# Designing a nanobody against a MarR family regulator

A tyrosine on a strand, accompanied by a leucine and a valine, gives a greasy patch to an otherwise largely polar site on the MarR family transcriptional regulator of Nocardia panacis. The binder was a nanobody, numbered here sequentially along its chain. All structures were modeled, so every effect on binding is a prediction and not a measurement.

Target: MDPRALEILVKMGGLRGARTVEDIATFTRYGLDVTAAALDQLERRGSVERVAAWLPTAATHDRLVKRPDSFSHRQRIAVTVLHRCGARTGDEIAWLAGESATDMHRVVTWLHRFRCLYHVTAYQPVGRSRKPPNEPTNRIEDHPPLESENTTPTWG

Starting nanobody: QVQLQESGGGLVMTGGSLRLSCAVSGRTISVAVMAWFRQAPGKEREFVSGMTWDDGRSYSADSVKDRFTISRDKTKNTVYLQMNSLKPEDTAVYYCAARVWSSIFGLFRENLYNYWGQGTQVTVSS

Folding the sequences together gives this model.
Amino acid sequence: MDPRALEILVKMGGLRGARTVEDIATFTRYGLDVTAAALDQLERRGSVERVAAWLPTAATHDRLVKRPDSFSHRQRIAVTVLHRCGARTGDEIAWLAGESATDMHRVVTWLHRFRCLYHVTAYQPVGRSRKPPNEPTNRIEDHPPLESENTTPTWG
Amino acid sequence: QVQLQESGGGLVMTGGSLRLSCAVSGRTISVAVMAWFRQAPGKEREFVSGMTWDDGRSYSADSVKDRFTISRDKTKNTVYLQMNSLKPEDTAVYYCAARVWSSIFGLFRENLYNYWGQGTQVTVSS
């Protein structure tokens, strides 16, 4: 097994919940192509599984920032969870929000019909807890520092 | 409305350097993440480098991370891309993009960026 795939699997276990390939690549600091190949290998071995997750459109993120009261109460809750936490499944949104899964699935389906949310493929380790973190957060999840901290600006 | 204007593109020899600038104007208070994308002829647009505006954390694609540096000047509302050790495969139209979503998530997803510049051509010749 590619040692990078094993490292990615271990780091995914620390993230809790499902993540898109792009978010895994950002967190692990591997390139997108390396990460996608590793996830494909891990999926073939049965170590990770694909799940459908929700993500707000750019317009929806903008609307939440500028006009949060334009959403109904449950719509705002769902969009706020996704805004803070990134892509999540309907069950994860409901759990994070303290809402019923039935109500939340109706809300995200409605938001999808009106093009406020879209489906993305996410990955999670097989057999790991699917319970997300106790609280939504706006901060970057645990992952290696970004490269800008290692460089000096050159425009000056 | 946020407006983005790129500058600094042009023709450069292999091994050379260029610095791209992206001036941000309009309702700049809502911009939380800035990024550079590029599109070579016949290829899909791809992520190059991005950064969070407030704390300056950044991420660059593996193909460029040893050679390109994203930075910003908050007082000028400007984002830069310093490109060193340029190669012919860096030839592309480079686009500045901005979004209101402050998370590091989805940096690579061009459809999450609210505002786009017109692009500036970079051509690297042998």

Step 1. R27I, F108W and N114D replaced CDR1 Arg27, near the target's like-charged Lys66, and CDR3 Phe108 and Asn114. The phenylalanine lay against target Glu22 and Leu32, and the asparagine hydrogen-bonded to target Ala58's backbone. The edits were expected to reduce affinity. No reliable pose emerged, leaving the cause open.

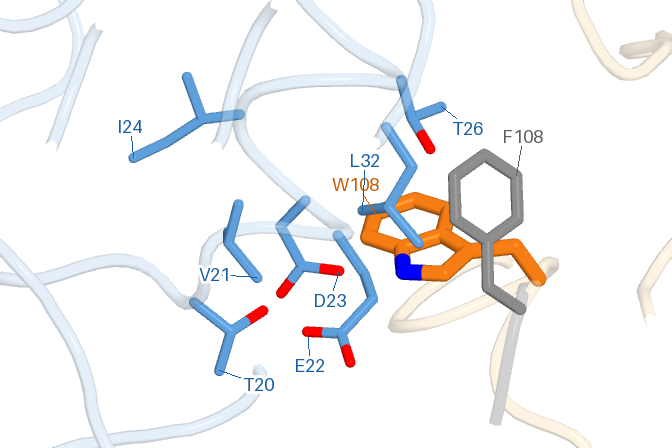
F108W overlaid on the earlier pose near target Glu22 and Leu32, with the old side chain gray, the new one orange and target residues blue. The close-ups each come from a single predicted structure, whose polar contacts are dashed; the text counts only contacts that most of the models share.

Step 2. G106D and R109I altered CDR3, where Gly106's backbone bonded to target Asp23, and Arg109 formed a salt bridge with target Glu22 and touched Val120. Reduced affinity was expected, and the pose was uncertain. Adding an acid and removing a base beside acidic target residues may have been unfavorable.

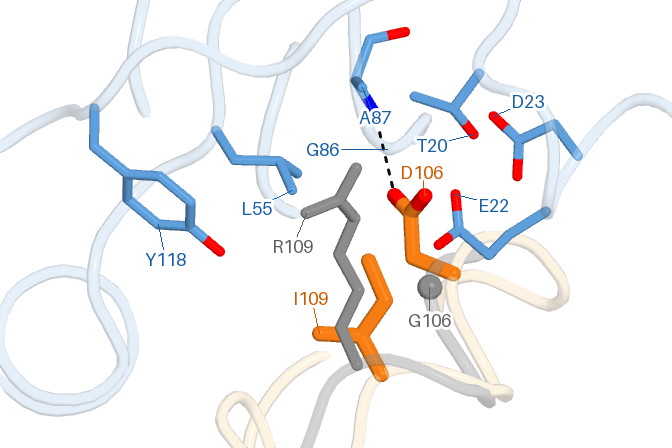
G106D and R109I with target Glu22, Asp23 and Tyr118.

Step 3. Y59D, R109E and Y115E replaced CDR2 Tyr59, which rested on target Thr26, Arg109, the partner of target Glu22, and CDR3 Tyr115, which grazed target Asp62 and Lys66. This set was expected to reduce affinity. The binder could not be placed reliably, perhaps because the new acids faced target acids.

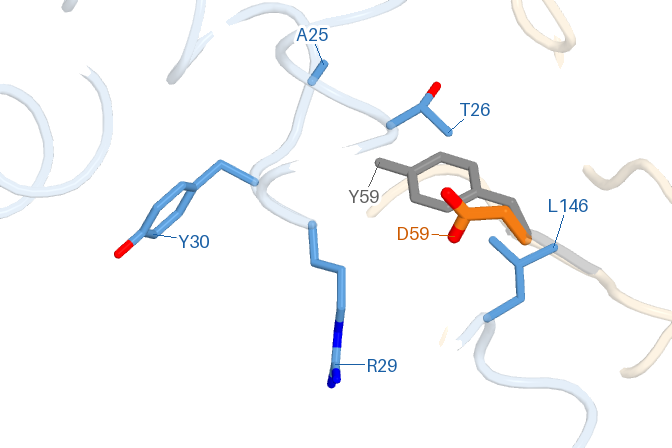
Y59D overlaid on the earlier pose near target Thr26 and Arg29.

Step 4. I104T, F105S and L112S made CDR3 more polar. Ile104 had touched target Leu146, Phe105 had covered target Asp23, Cys85 and Gly86, and Leu112 had met target Leu55 and Tyr118. The edits were expected to enhance affinity greatly, and all were kept. In a shifted pose, Thr104 hydrogen-bonded to target Asp23 and Thr26, Ser105 bonded to target Asp23 and the Ala87 backbone, and Ser112 made only light contact. Small hydroxyl groups probably satisfied the aspartate as a phenyl ring could not, though no edit was tested alone.

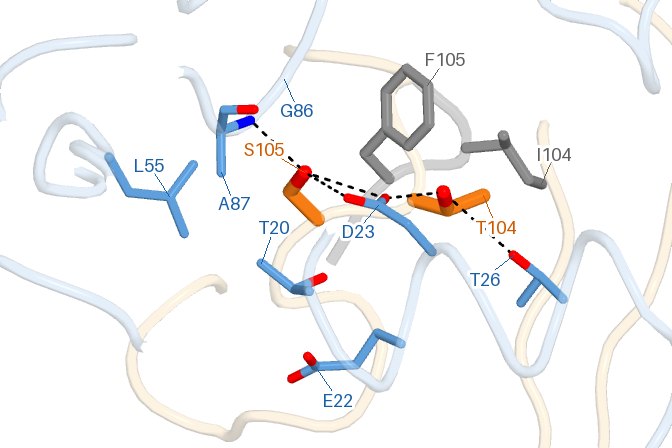
I104T and F105S with target Asp23, Thr26 and Ala87.

Step 5. S103G and R109H changed CDR3 Ser103, which brushed target Cys85 and Gly86, and Arg109, still paired with target Glu22. Compared with the best design so far, they were expected to reduce affinity. Gly103 made no lasting contact, and His109 lay against target Tyr118 and Val120 without the salt bridge. The pose shifted and binder Tyr59 left target Thr26, so the loss may reflect the wider rearrangement.

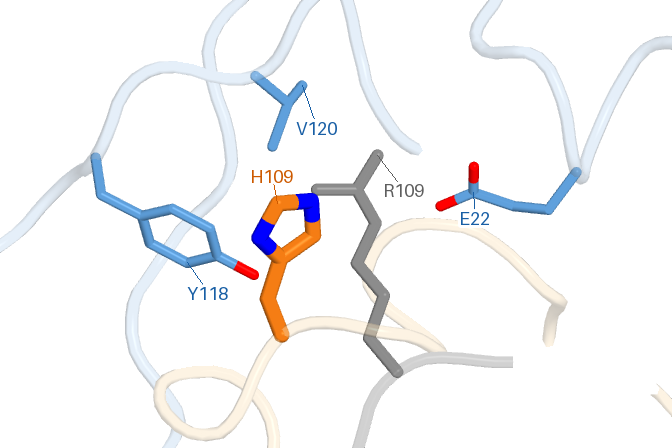
R109H with target Glu22, Tyr118 and Val120.

Step 6. N111R, Y113F and N114D edited late CDR3. Asn111 and Tyr113 skimmed target Ala58, while Asn114 hydrogen-bonded to target Asp62. A large reduction in affinity was expected. With no dependable pose, repulsion between binder Asp114 and target Asp62 was only a plausible cause.

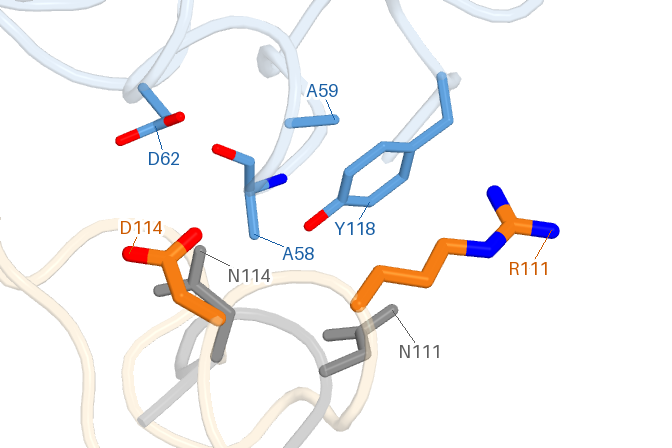
N111R and N114D with target Ala58, Asp62 and Tyr118.

Step 7. G106R, L107Y and N114R enlarged CDR3 Gly106 and Leu107, both lightly touching target Glu22, and Asn114, bonded to target Asp62. Together they were expected to reduce affinity. Arg106 formed a salt bridge with target Glu141, Arg114 formed one with target Asp62, and Tyr107 added little. The contacts did not explain the loss.

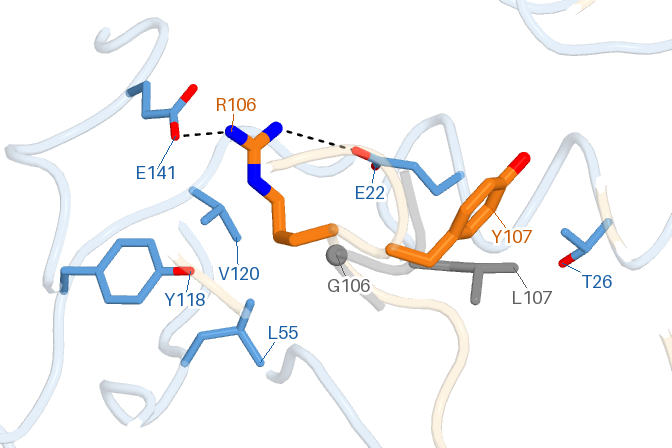
G106R and L107Y with target Glu22, Leu55 and Glu141.

Step 8. T104V, G106A and N114Q replaced Thr104, bonded to target Asp23 and Thr26, Gly106, lightly touching target Glu22, and Asn114, bonded to target Asp62. These conservative edits were expected to reduce affinity sharply. Gln114 kept its partner and Ala106 made only glancing contact, but Val104 lost the hydrogen bonds. Valine resembles threonine without the hydroxyl, making that group a likely, though not isolated, factor.

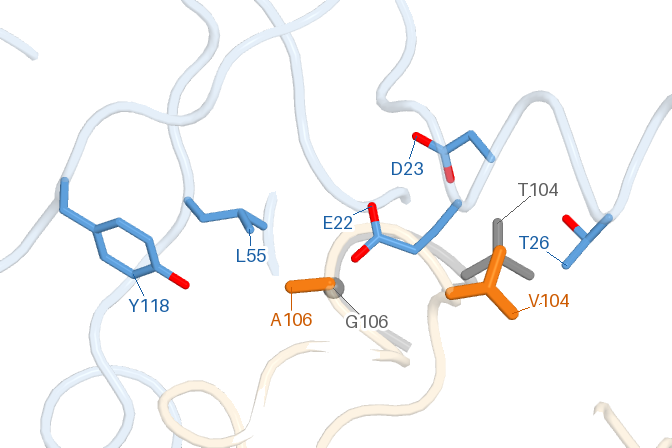
T104V and G106A with target Glu22, Asp23 and Thr26.

Step 9. I29L and F108I changed CDR1 Ile29, against target Val65, and CDR3 Phe108, against target Glu22 and Leu32. The pair was expected to enhance affinity and was carried forward. Leu29 had no stable contact, while Ile108 kept the ring's partners. The pose shifted, bringing hydrogen bonds from CDR2 Arg57 to target Ala25's backbone and from Tyr59 to target Thr26. The smaller side chain at 108 may have let CDR2 settle closer.

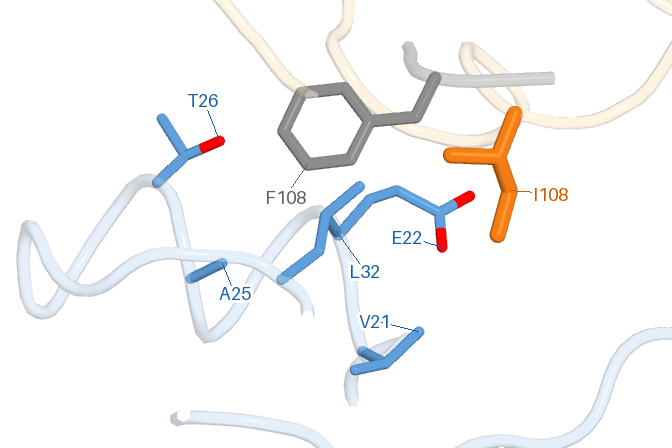
F108I with target Glu22, Thr26 and Leu32.

Step 10. Y59I and S103G replaced Tyr59, which bonded to target Thr26 and touched Leu32, and Ser103, at the edge of target His83, Cys85 and Gly86. Expected affinity was essentially unchanged, and the best design so far stood. In a shifted pose, Gly103 had no regular partner and Ile59 nestled against target Ala25, Thr26 and Leu32, suggesting that nonpolar contact could replace the hydrogen bond.

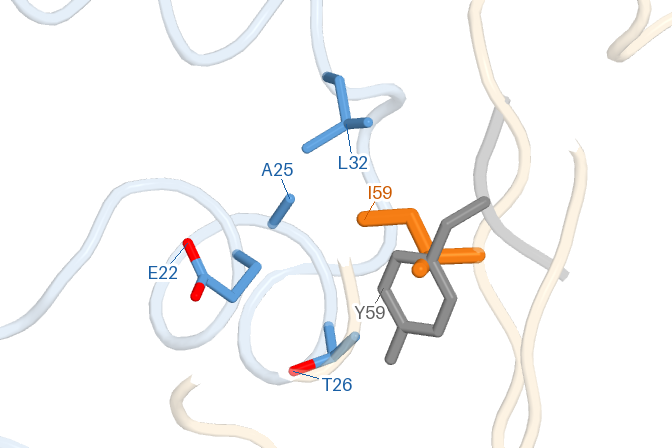
Y59I with target Ala25, Thr26 and Leu32.

Step 11. L107I and N114R changed Leu107, against target Glu22, and Asn114, against target Ala58 and Asp62. No real change in affinity was expected, and neither was kept. Ile107 preserved its contact, and Arg114 formed a salt bridge with target Asp62, perhaps too exposed to add much. This tolerance made the other edits the likelier causes in step 7.

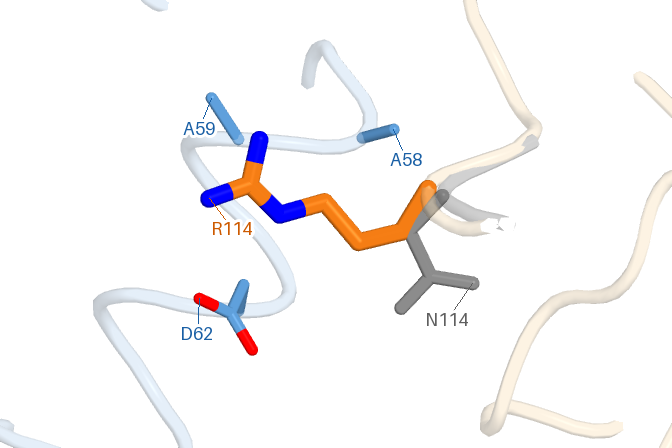
N114R with target Ala58 and Asp62.

Step 12. R57D, Y59N and G106H replaced Arg57, bonded to the backbone of target Ala25 and Thr26 near Arg29, Tyr59, bonded to target Thr26, and Gly106, whose backbone bonded to target Glu22. Affinity was expected to fall steeply. The pose moved, both new CDR2 residues lost contact, and His106 touched target Leu55 without the backbone bond. Losing these anchors probably outweighed any relief of repulsion from target Arg29.

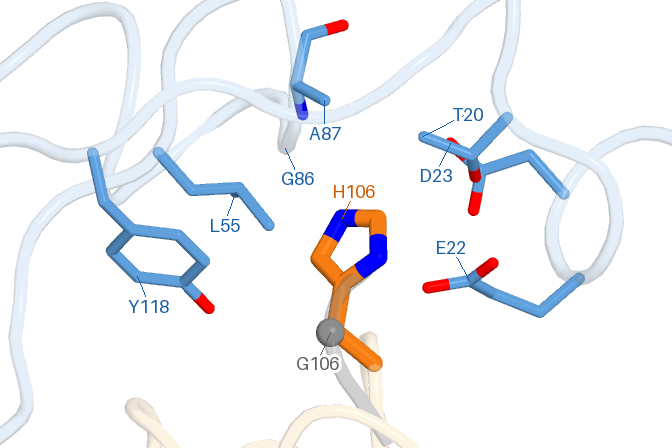
G106H with target Glu22, Asp23 and Leu55.

Step 13. R57E, Y59F and S105N changed the same CDR2 pair, along with Ser105, which bonded to target Asp23 and Ala87. The combination was expected to reduce affinity greatly. No trustworthy pose was found, possibly because each edit altered a hydrogen-bonding side chain.

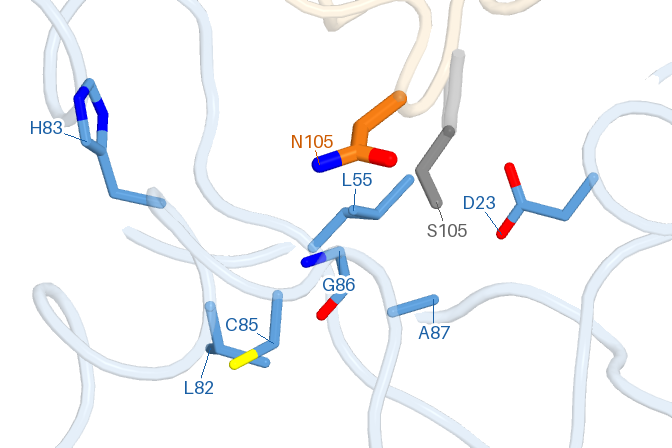
S105N with target Asp23, Gly86 and Ala87.

Step 14. R57G and S105N removed the arginine that held the target's Ala25 and Thr26 backbone and enlarged the serine beside target Asp23. Again a large reduction in affinity was expected, with an unresolved pose. Since binder Tyr59 was intact and no acid was added, losing Arg57, Ser105 or both seemed sufficient.

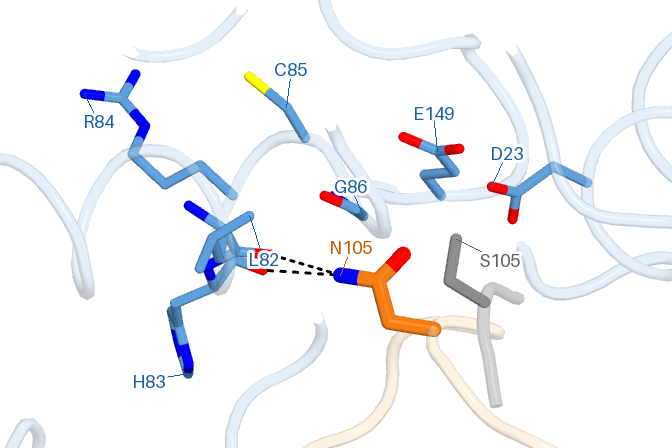
S105N with target Asp23, His83 and Gly86.

Step 15. D54S and R109H replaced CDR2 Asp54, which had no persistent target contact, and Arg109, which paired with target Glu22 and touched Tyr118 and Val120. They were expected to enhance affinity, and both were retained. Ser54 stayed clear of the target, His109 kept the Tyr118 and Val120 contacts without the salt bridge, and binder Trp101 gained contact with target His83. R109H had also appeared in step 5, so the gain may have depended on the altered background or on removing Asp54's charge.

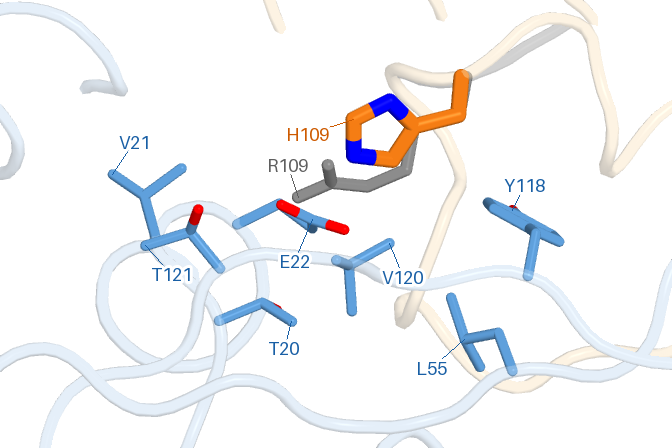
R109H with target Glu22, Tyr118 and Val120.

Step 16. S105Y and N111D changed Ser105, bonded to target Asp23 and Ala87, and Asn111, which shared a backbone bond with target Ala58 and touched Tyr118. The edits were expected to reduce affinity. Asp111 kept its contacts, whereas Tyr105 bonded to target Cys85's backbone instead, and binder Thr104 also lost its bond to target Asp23. The bulky ring probably disrupted that network.

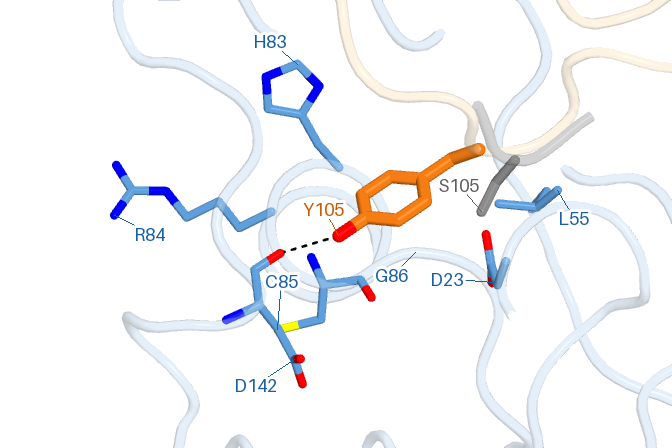
S105Y with target Asp23, Cys85 and Gly86.

The best design overall came from step 15 and carried I29L, D54S, I104T, F105S, F108I, R109H and L112S. Its modeled interface was confident, and it was expected to enhance affinity greatly over the start.

Final nanobody: QVQLQESGGGLVMTGGSLRLSCAVSGRTLSVAVMAWFRQAPGKEREFVSGMTWSDGRSYSADSVKDRFTISRDKTKNTVYLQMNSLKPEDTAVYYCAARVWSSTSGLIHENSYNYWGQGTQVTVSS

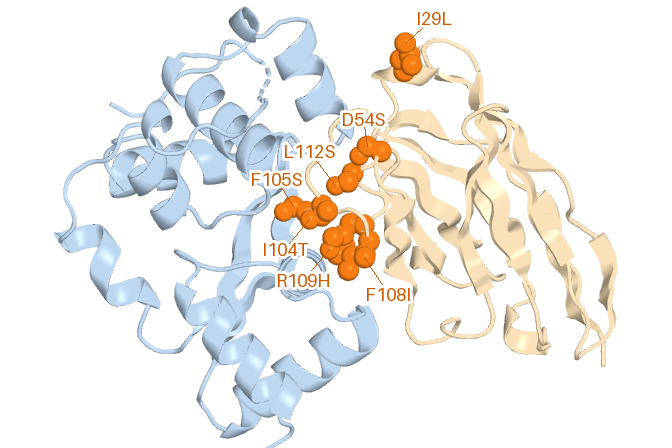
The final complex, with the target pale blue, the binder pale orange and side chains differing from the start as orange spheres.

The predictions favored small hydroxyl side chains at binder positions 104 and 105 to hydrogen-bond with target Asp23, followed by glycine at 106, its backbone bonded to target Glu22. In CDR2 they favored Arg57 reaching the backbone around target Thr26, and tyrosine or isoleucine at 59 against target Leu32. Binder Ile108 beside target Glu22 and His109 against target Tyr118 and Val120 suited the final pose. Binder Trp101, by target His61 and His83, and framework Lys65, paired with target Asp33, also carried the interface but were never varied.

The predictions disfavored larger residues at binder positions 105 and 106, losing the hydroxyl at 104, replacing Arg57, and placing acids near target Glu22, Asp23 or Asp62. Extra salt bridges brought no expected gain. Because the edits always came in groups, each single-position preference remains an inference.